An arginine, its positive charge set in a patch of strands with several acidic side chains, marks this site on a polyketide cyclase/dehydrase/lipid transport protein from Actinomycetes. The binder is an antibody Fv. Every structure and outcome here is a computational estimate, and none has been measured.

Target sequence: MRSVVVCGPRGDEDVWDRYVRPARWPEWSPQIRSVDYPAETLAASTSGIVHGPAGLRVEFEVLDVVEQAAVRSWSWSVSAAGLRMHLRHTVEAAGTGTKTGLTVSGFAPAVLGYLPIARLALHRLVS

Starting antibody: VH: QVQLTESGPGLVAPSQSLSITCTVSGFSLTDFSVHWVRQPPGKGLEWLVVINSNGKAYYNSALKSRLSISKDNSKSQVFLKMNSLQTDDTAMYYCARMAFEGYWGQGTTLTVSS VL: DIELTQSPATLSVTPGDSVSLSCRASQSVTFQLHWYQQKSHESPRLLIKYISTLLSGIPSRFSGSGSGTDFTLSINSVETEDFGMYFCQQRAQLPFTFGGGTKLEIK

Predicted complex (target, then binder):
């Protein structure tokens, strides 16, 4: 299990909106080209497909979305070529900006390879 | 190997309560949602409820007043309770992990009869 | 709730025939249409997810197509083990719902 924390100046309501609208994920996440998802915003127990570069296809299930709390969070399970990861995202206010967290668990080489990409994406998310 | 196994009482009288257990192996209940689905004899499938990784539940609104779901992550068990049983609740009851591979248990029969 | 209507209710064929089973949704389910096979006295078995993605171990004679509200499961050259019930399922929104099923039976 590995964790990343990134802070930035973007307001926490806008950061949360960027998270819970999968159509917006390509705007800040460099590894995401498009997302197939049946709704405008994330809902628990729903699923979708992330399309990445070179035809990479990642299936996912949204596990939880907690919006009514001081620290908002959502989590999901992902599968690509049989490799699994579980991801938990947090968003909380930090002054007028945002503190974001990501916890990743799963197949260790995949987790370690993802962390640099995740750190870049989170920096873009909160900028 | 992923497995789900339902166990329940088999025969229950009308107006009583049903309690069914789903025991899972090969995955953690903290990583997946588990669903309950029923199938009356010779009929189609009816989705009942889902419990997600953190224990929150979303119920079929037609049955919400009579259903409750809970789980014990350390025992790898999901528990379904249904109150005020009637004869039309007679069905096969399945638990399922629908994400990715779509694993289903073998089902357990409930007969509601006096 | 999203209603799924399957047709025909029963399809009687000879092994070797090719068949198509229809599933129509009351509103768009986007890509969230899945197909199950259920043989007598067995639990449902997921065959196809996301319209057209075959599960591991499913024979290539099975295929899925469609979009939005109109979907098709095709079996190219039916084999004797293929007889049974077929259900479509939507996972676009809760409650998840199933079609009424198509029975594939020997002529």
């Amino acid at each position: 299990m590995r964790s990343v924390v990134v802070c930035g100046p973007r307001g926490d309501e806008d950061v949360w909106d960027r998270y819970v609208r999968p159509a917006r994920w390509p705007e800040w996440s460099p590894q995401i080209r498009s997302v197939d998802y049946p709704a405008e915003t994330l809902a628990a127990s729903t699923s979708g497909i992330v399309h990445g570069p070179a035809g990479l296809r990642v299936e996912f299930e949204v596990l939880d979305v907690v919006e009514q709390a001081a620290v908002r969070s959502w989590s999901w399970s992902v599968s690509a070529a049989g490799l699994r990861m579980h991801l938990r995202h947090t968003v909380e206010a930090a002054g007028t900006g945002t503190k974001t967290g990501l916890t990743v668990s799963g197949f260790a080489p995949a987790v370690l390879g993802y962390l640099p990409i995740a750190r870049l994406a989170l920096h873009r998310l909160v900028s | 190997q992923v497995q789900l196994t339902e166990s329940g009482p088999g025969l229950v009288a009308p107006s009583q309560s049903l309690s069914i257990t789903c025991t899972v192996s090969g995955f953690s209940l903290t990583d997946f949602s588990v669903h309950w689905v029923r199938q009356p004899p010779g009929k189609g499938l009816e989705w009942l409820v889902v419990i997600n990784s953190n224990g929150k539940a979303y119920y079929n609104s037609a049955l919400k007043s009579r259903l409750s779901i809970s789980k014990d992550n350390s025992k790898s068990q999901v528990f379904l309770k249904m109150n005020s049983l009637q004869t039309d609740d007679t069905a096969m009851y399945y638990c399922a992990r629908m994400a990715f591979e779509g694993y289903w248990g073998q089902g357990t029969t409930l007969t509601v009869s006096s | 709730d999203i209603e799924l209507t399957q047709s025909p209710a029963t399809l009687s064929v000879t092994p070797g025939d090719s068949v198509s089973l229809s599933c129509r949704a009351s509103q768009s389910v986007t890509f969230q249409l899945h197909w199950y096979q259920q043989k007598s006295h067995e639990s449902p078995r997921l065959l196809i997810k996301y319209i057209s993605t075959l599960l591991s171990g499913i024979p290539s004679r099975f295929s899925g197509s469609g979009s939005g509200t109109d979907f098709t499961l095709s079996i190219n050259s039916v084999e004797t083990e293929d007889f049974g019930m077929y259900f479509c399922q939507q996972r676009a929104q809760l409650p998840f719902t199933f079609g009424g099923g198509t029975k594939l039976e020997i002529k």

Numbering runs sequentially along each chain. H: and L: mark the antibody's heavy and light chains, and residues without a prefix belong to the target, including that arginine, R84. Each candidate is built on the current lead, initially the starting antibody, and its substitutions are kept only if it becomes the new lead.

What happens when H:S53I in CDR-H2 is paired with L:A92I in CDR-L3? The serine rests against L63, and the alanine grazes P38. Predicted affinity decreases sharply, and no reliable bound arrangement emerges. A branched side chain may crowd either spot, but the two effects cannot be separated.

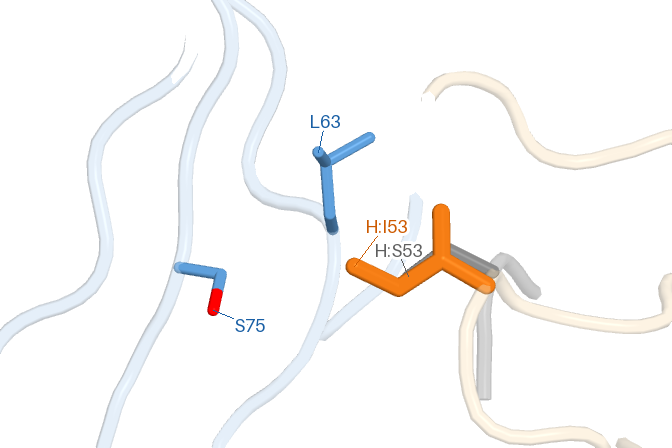
H:S53I near target L63 and S75, with the old side chain gray, the new one orange and target residues blue. Dashes in these pictures mark polar contacts in a single prediction; the text follows the consensus of the predictions, so the two can differ.

How do H:D31S and H:S33F fare together in CDR-H1? H:D31 hydrogen-bonds to S77 through its backbone, and H:S33 hydrogen-bonds to S45. The candidate ranks far lower, and its placement is uncertain. A backbone bond could survive a side-chain swap, so the bulky phenylalanine is the likelier cause, though it is not tested alone.

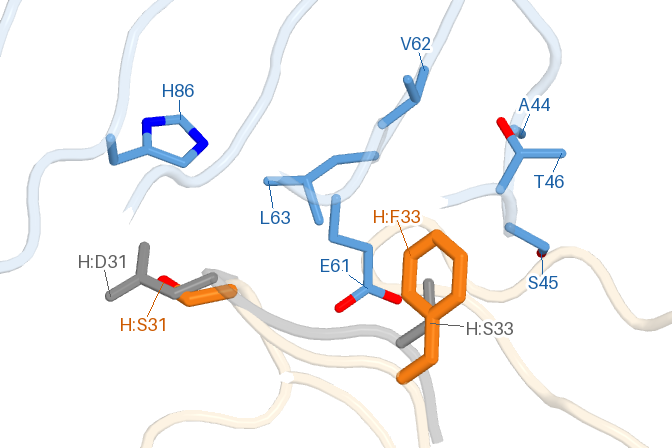
H:S33F and H:D31S, with target residues including S45, E61 and L63.

What does an added hydroxyl do in L:F31Y? This CDR-L1 phenylalanine lies against D36, Y37, P38, G48 and I49. The modelled interaction gets weaker, with no dependable pose to inspect. The ring may sit too snugly to accommodate an extra polar group.

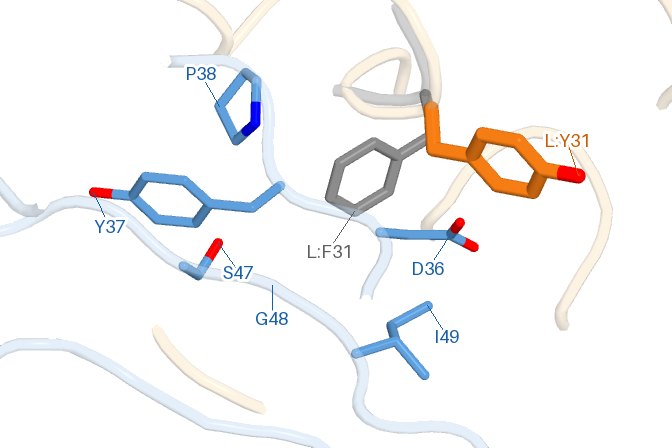
L:F31Y among target D36, Y37, P38, G48 and I49.

What follows from L:Y50A in CDR-L2? The tyrosine hydrogen-bonds to S47 and leans on I49 and E59. This candidate scores far below the current lead and cannot be placed with confidence. Alanine has neither ring nor hydroxyl, so it probably forfeits both the packing and the bond.

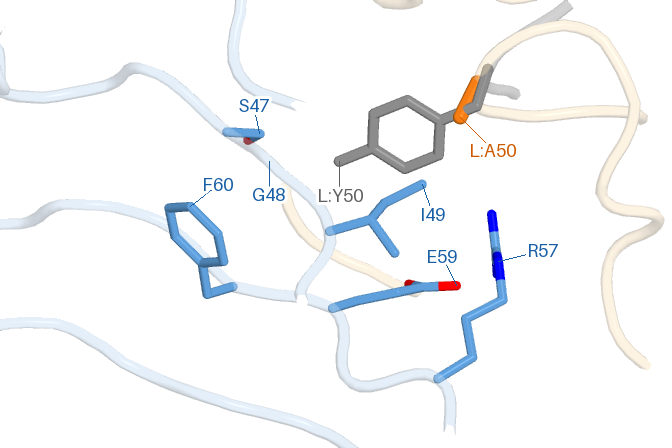
L:Y50A with target residues including S47, I49 and E59.

Does L:T53S make a difference? This CDR-L2 threonine hydrogen-bonds to R57. Predicted affinity is essentially unchanged, and the current lead stays. Serine makes the same bond, suggesting that threonine's methyl group adds little.

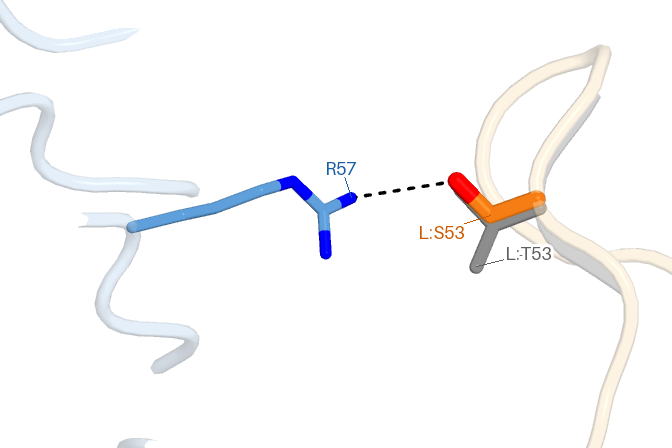
L:T53S beside target R57.

What about H:S53Y, which puts a ring where serine touches L63? The candidate ranks lower, and the model offers no trustworthy pose. With only one substitution involved, this supports the idea that the position has little room for bulk.

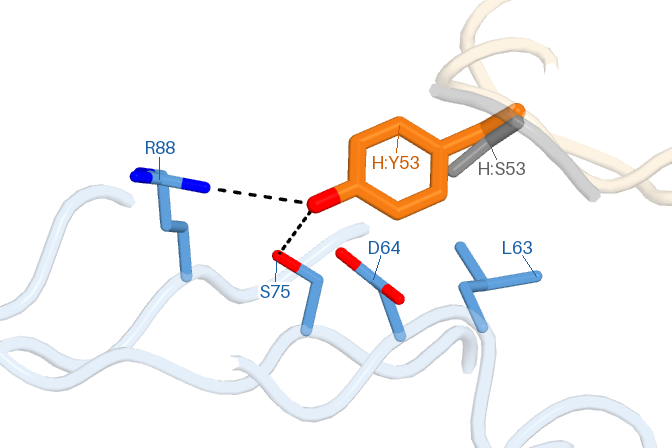
H:S53Y near target L63, D64, S75 and R88.

How does the interface respond to H:N52D? This CDR-H2 asparagine hydrogen-bonds to the backbone of L63. Predicted affinity increases greatly, making this the current lead. The aspartate gives up that bond and rests against A44. Meanwhile H:S53 gains a hydrogen bond to D64, and H:S33 gains packing against S45 and a backbone hydrogen bond to E61. Charge is no obvious explanation with acidic D64 nearby, so the benefit may come from neighboring residues settling into better positions.

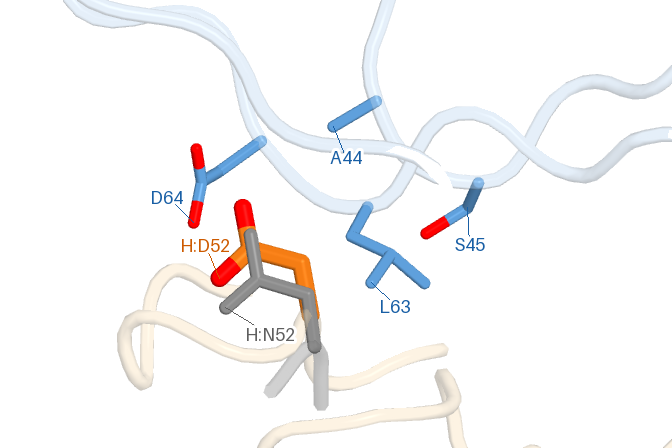
H:N52D with target A44, S45, L63 and D64.

What comes of combining H:A99N in CDR-H3 with L:Q32V in CDR-L1? The alanine contacts E61, while the glutamine touches P38 and hydrogen-bonds to both the side chain and backbone of S47. The pair scores below the current lead. The asparagine adds a hydrogen bond to E61, but valine keeps only the P38 contact. H:S33 also loses its S45 packing and trades its backbone bond to E61 for a side-chain one. Losing the S47 bonds plausibly outweighs the gains, although neither substitution is isolated.

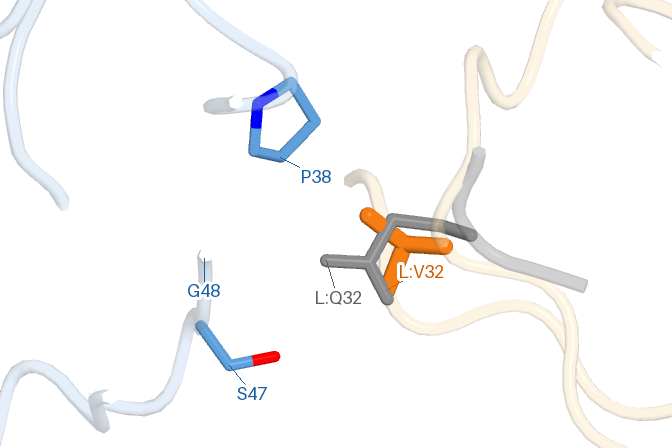
L:Q32V beside target P38, S47 and G48.

What is the effect of L:T30W, at a CDR-L1 threonine that only brushes P38? The modelled interaction gets weaker. Tryptophan does lie against Y37 and P38, so the contacts do not explain the decline, and added contact alone is no guarantee of a better design.

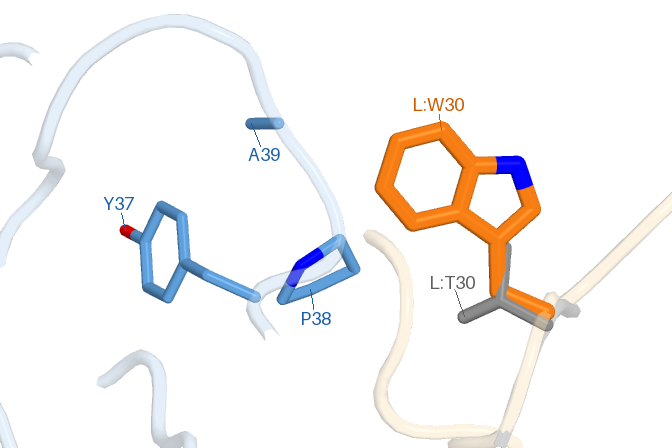
L:T30W next to target Y37, P38 and A39.

What happens when H:S53G removes the serine side chain that now hydrogen-bonds to D64? The candidate ranks about level with the current lead and is not kept. Glycine only skims L63 and D64, while H:F32 picks up contact with H86. Given the isoleucine and tyrosine results, small size seems to matter more here than the hydroxyl.

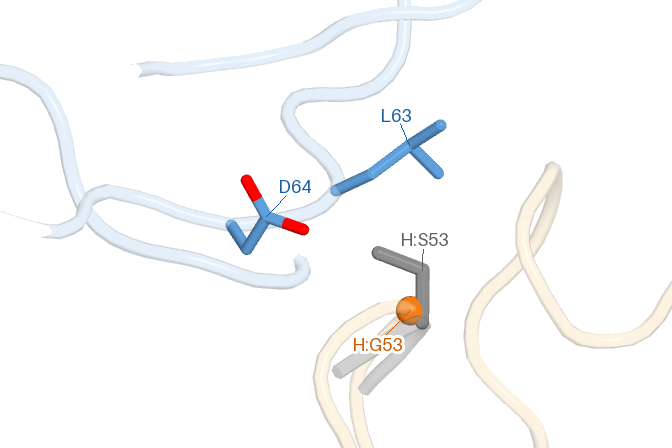
H:S53G near target L63 and D64.

How do H:T30S and H:E101Q perform as a pair? The CDR-H1 threonine lightly touches L63 and H86, and the CDR-H3 glutamate forms a salt bridge with R84. Predicted affinity decreases steeply. Serine still grazes L63, but glutamine finds no stable contact, and the H:S33 backbone bond to E61 disappears. The lost salt bridge is the likelier cause, particularly as positively charged H:R97 also lies near R84, but the pairing leaves this unproven.

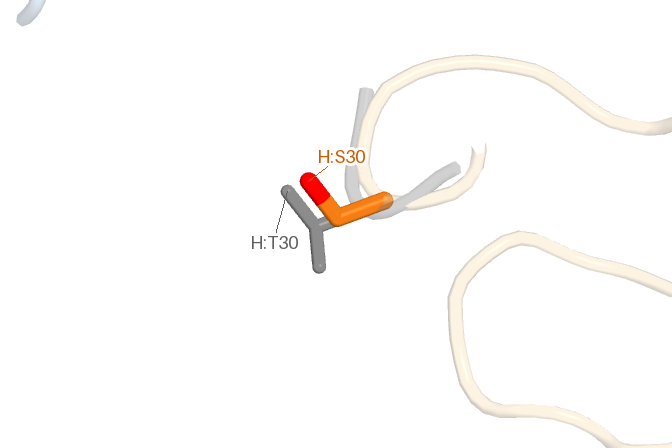
H:T30S, with no target residue close enough to be drawn.

Does exchanging one positive residue for another matter in L:R91K? This CDR-L3 arginine has only a glancing contact with P38. The modelled interaction holds roughly steady, so the arginine stays. Lysine just reaches P38 and S47, consistent with a position that contributes little directly.

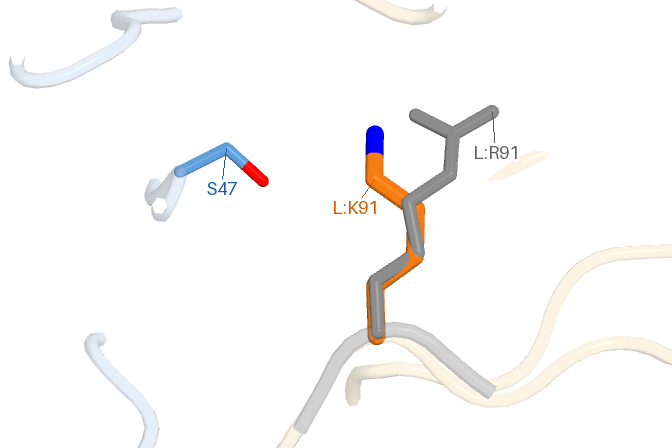
L:R91K near target S47.

Where does L:Q32K rank, replacing the glutamine that touches P38 and bonds twice to S47? It ranks far lower, without a credible bound arrangement. Glutamine's amide can both donate and accept hydrogen bonds, whereas lysine only donates and brings a charge. Like the valine result, this suggests that S47 favors the amide.

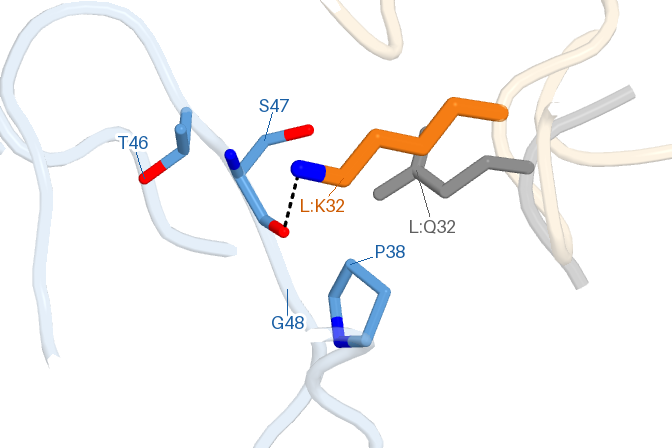
L:Q32K with target P38, T46, S47 and G48.

What do H:V34I and L:T30K do together? The CDR-H1 valine has no lasting target contact, and the threonine brushes P38. The candidate scores above the current lead and replaces it, carrying both substitutions forward. Isoleucine also stays clear of the target, while lysine lies along P38 and hydrogen-bonds to its backbone. A slender, flexible side chain may suit this edge better than tryptophan, though isoleucine could be helping from within the antibody.

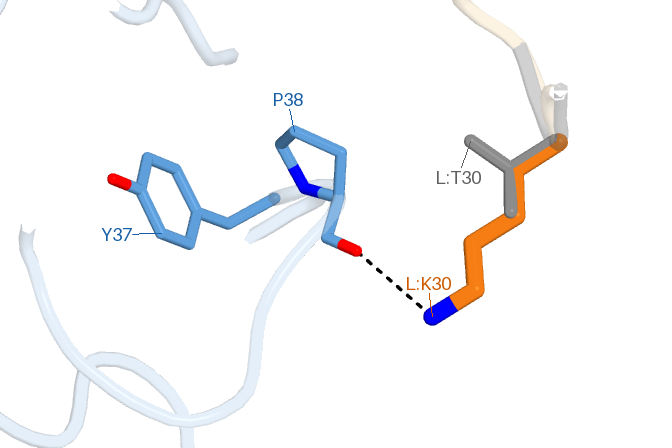
L:T30K beside target Y37 and P38.

What does H:S33N change? The serine packs against and hydrogen-bonds to S45, and its backbone bonds to E61. The modelled interaction gets stronger, and this becomes the current lead. Asparagine keeps the S45 hydrogen bond and, in place of the other contacts, touches L63 and bonds to its backbone. H:D52 shifts from A44 to D64, H:Y58 meets A44, and H:F32 meets H86. A compact amide apparently bridges S45 and L63 in a way that neither serine nor phenylalanine can.

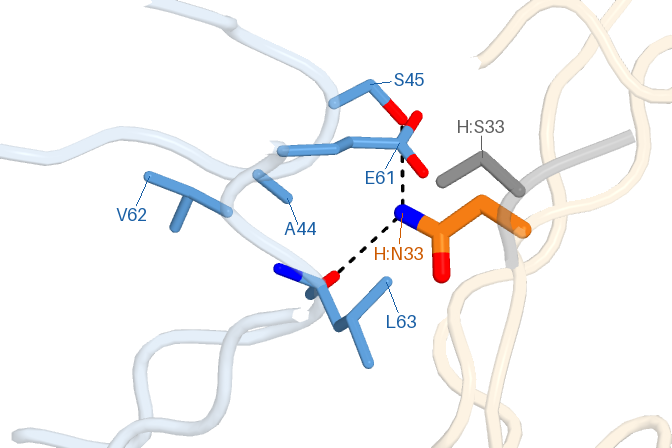
H:S33N among target A44, S45, E61, V62 and L63.

Which design ranks highest overall? It carries H:S33N, H:V34I, H:N52D and L:T30K, with a confidently modelled interface and a predicted affinity far above that of the starting antibody.

Its sequences are: VH: QVQLTESGPGLVAPSQSLSITCTVSGFSLTDFNIHWVRQPPGKGLEWLVVIDSNGKAYYNSALKSRLSISKDNSKSQVFLKMNSLQTDDTAMYYCARMAFEGYWGQGTTLTVSS VL: DIELTQSPATLSVTPGDSVSLSCRASQSVKFQLHWYQQKSHESPRLLIKYISTLLSGIPSRFSGSGSGTDFTLSINSVETEDFGMYFCQQRAQLPFTFGGGTKLEIK

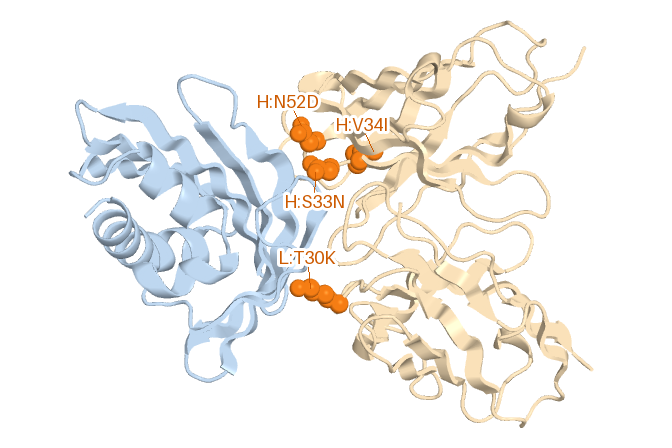
The final complex, with the target pale blue, the antibody pale orange and the side chains that differ from the start as orange spheres.

What does this target want from a binder? On the light chain, the predictions favor phenylalanine at L:31 against the patch around P38 and I49, glutamine at L:32 for S47, and tyrosine at L:50 for S47, I49 and E59. Lysine at L:30 looks helpful, though it is tested only alongside H:V34I. L:53 accepts serine or threonine, and L:91 arginine or lysine.

On the heavy chain, they favor aspartate at H:52, asparagine at H:33 to link S45 and L63, a small residue at H:53, and probably a negative charge at H:101 facing R84. H:F100, which spans E59, F60, S77 to S79 and R84, and L:K49, which forms a salt bridge with E59, also appear to support the interface, but neither is varied.

The predictions disfavor large rings at H:53, L:30 and probably H:33, a hydroxyl on the L:31 ring, stripping L:50 down to alanine, and giving up the amide at L:32.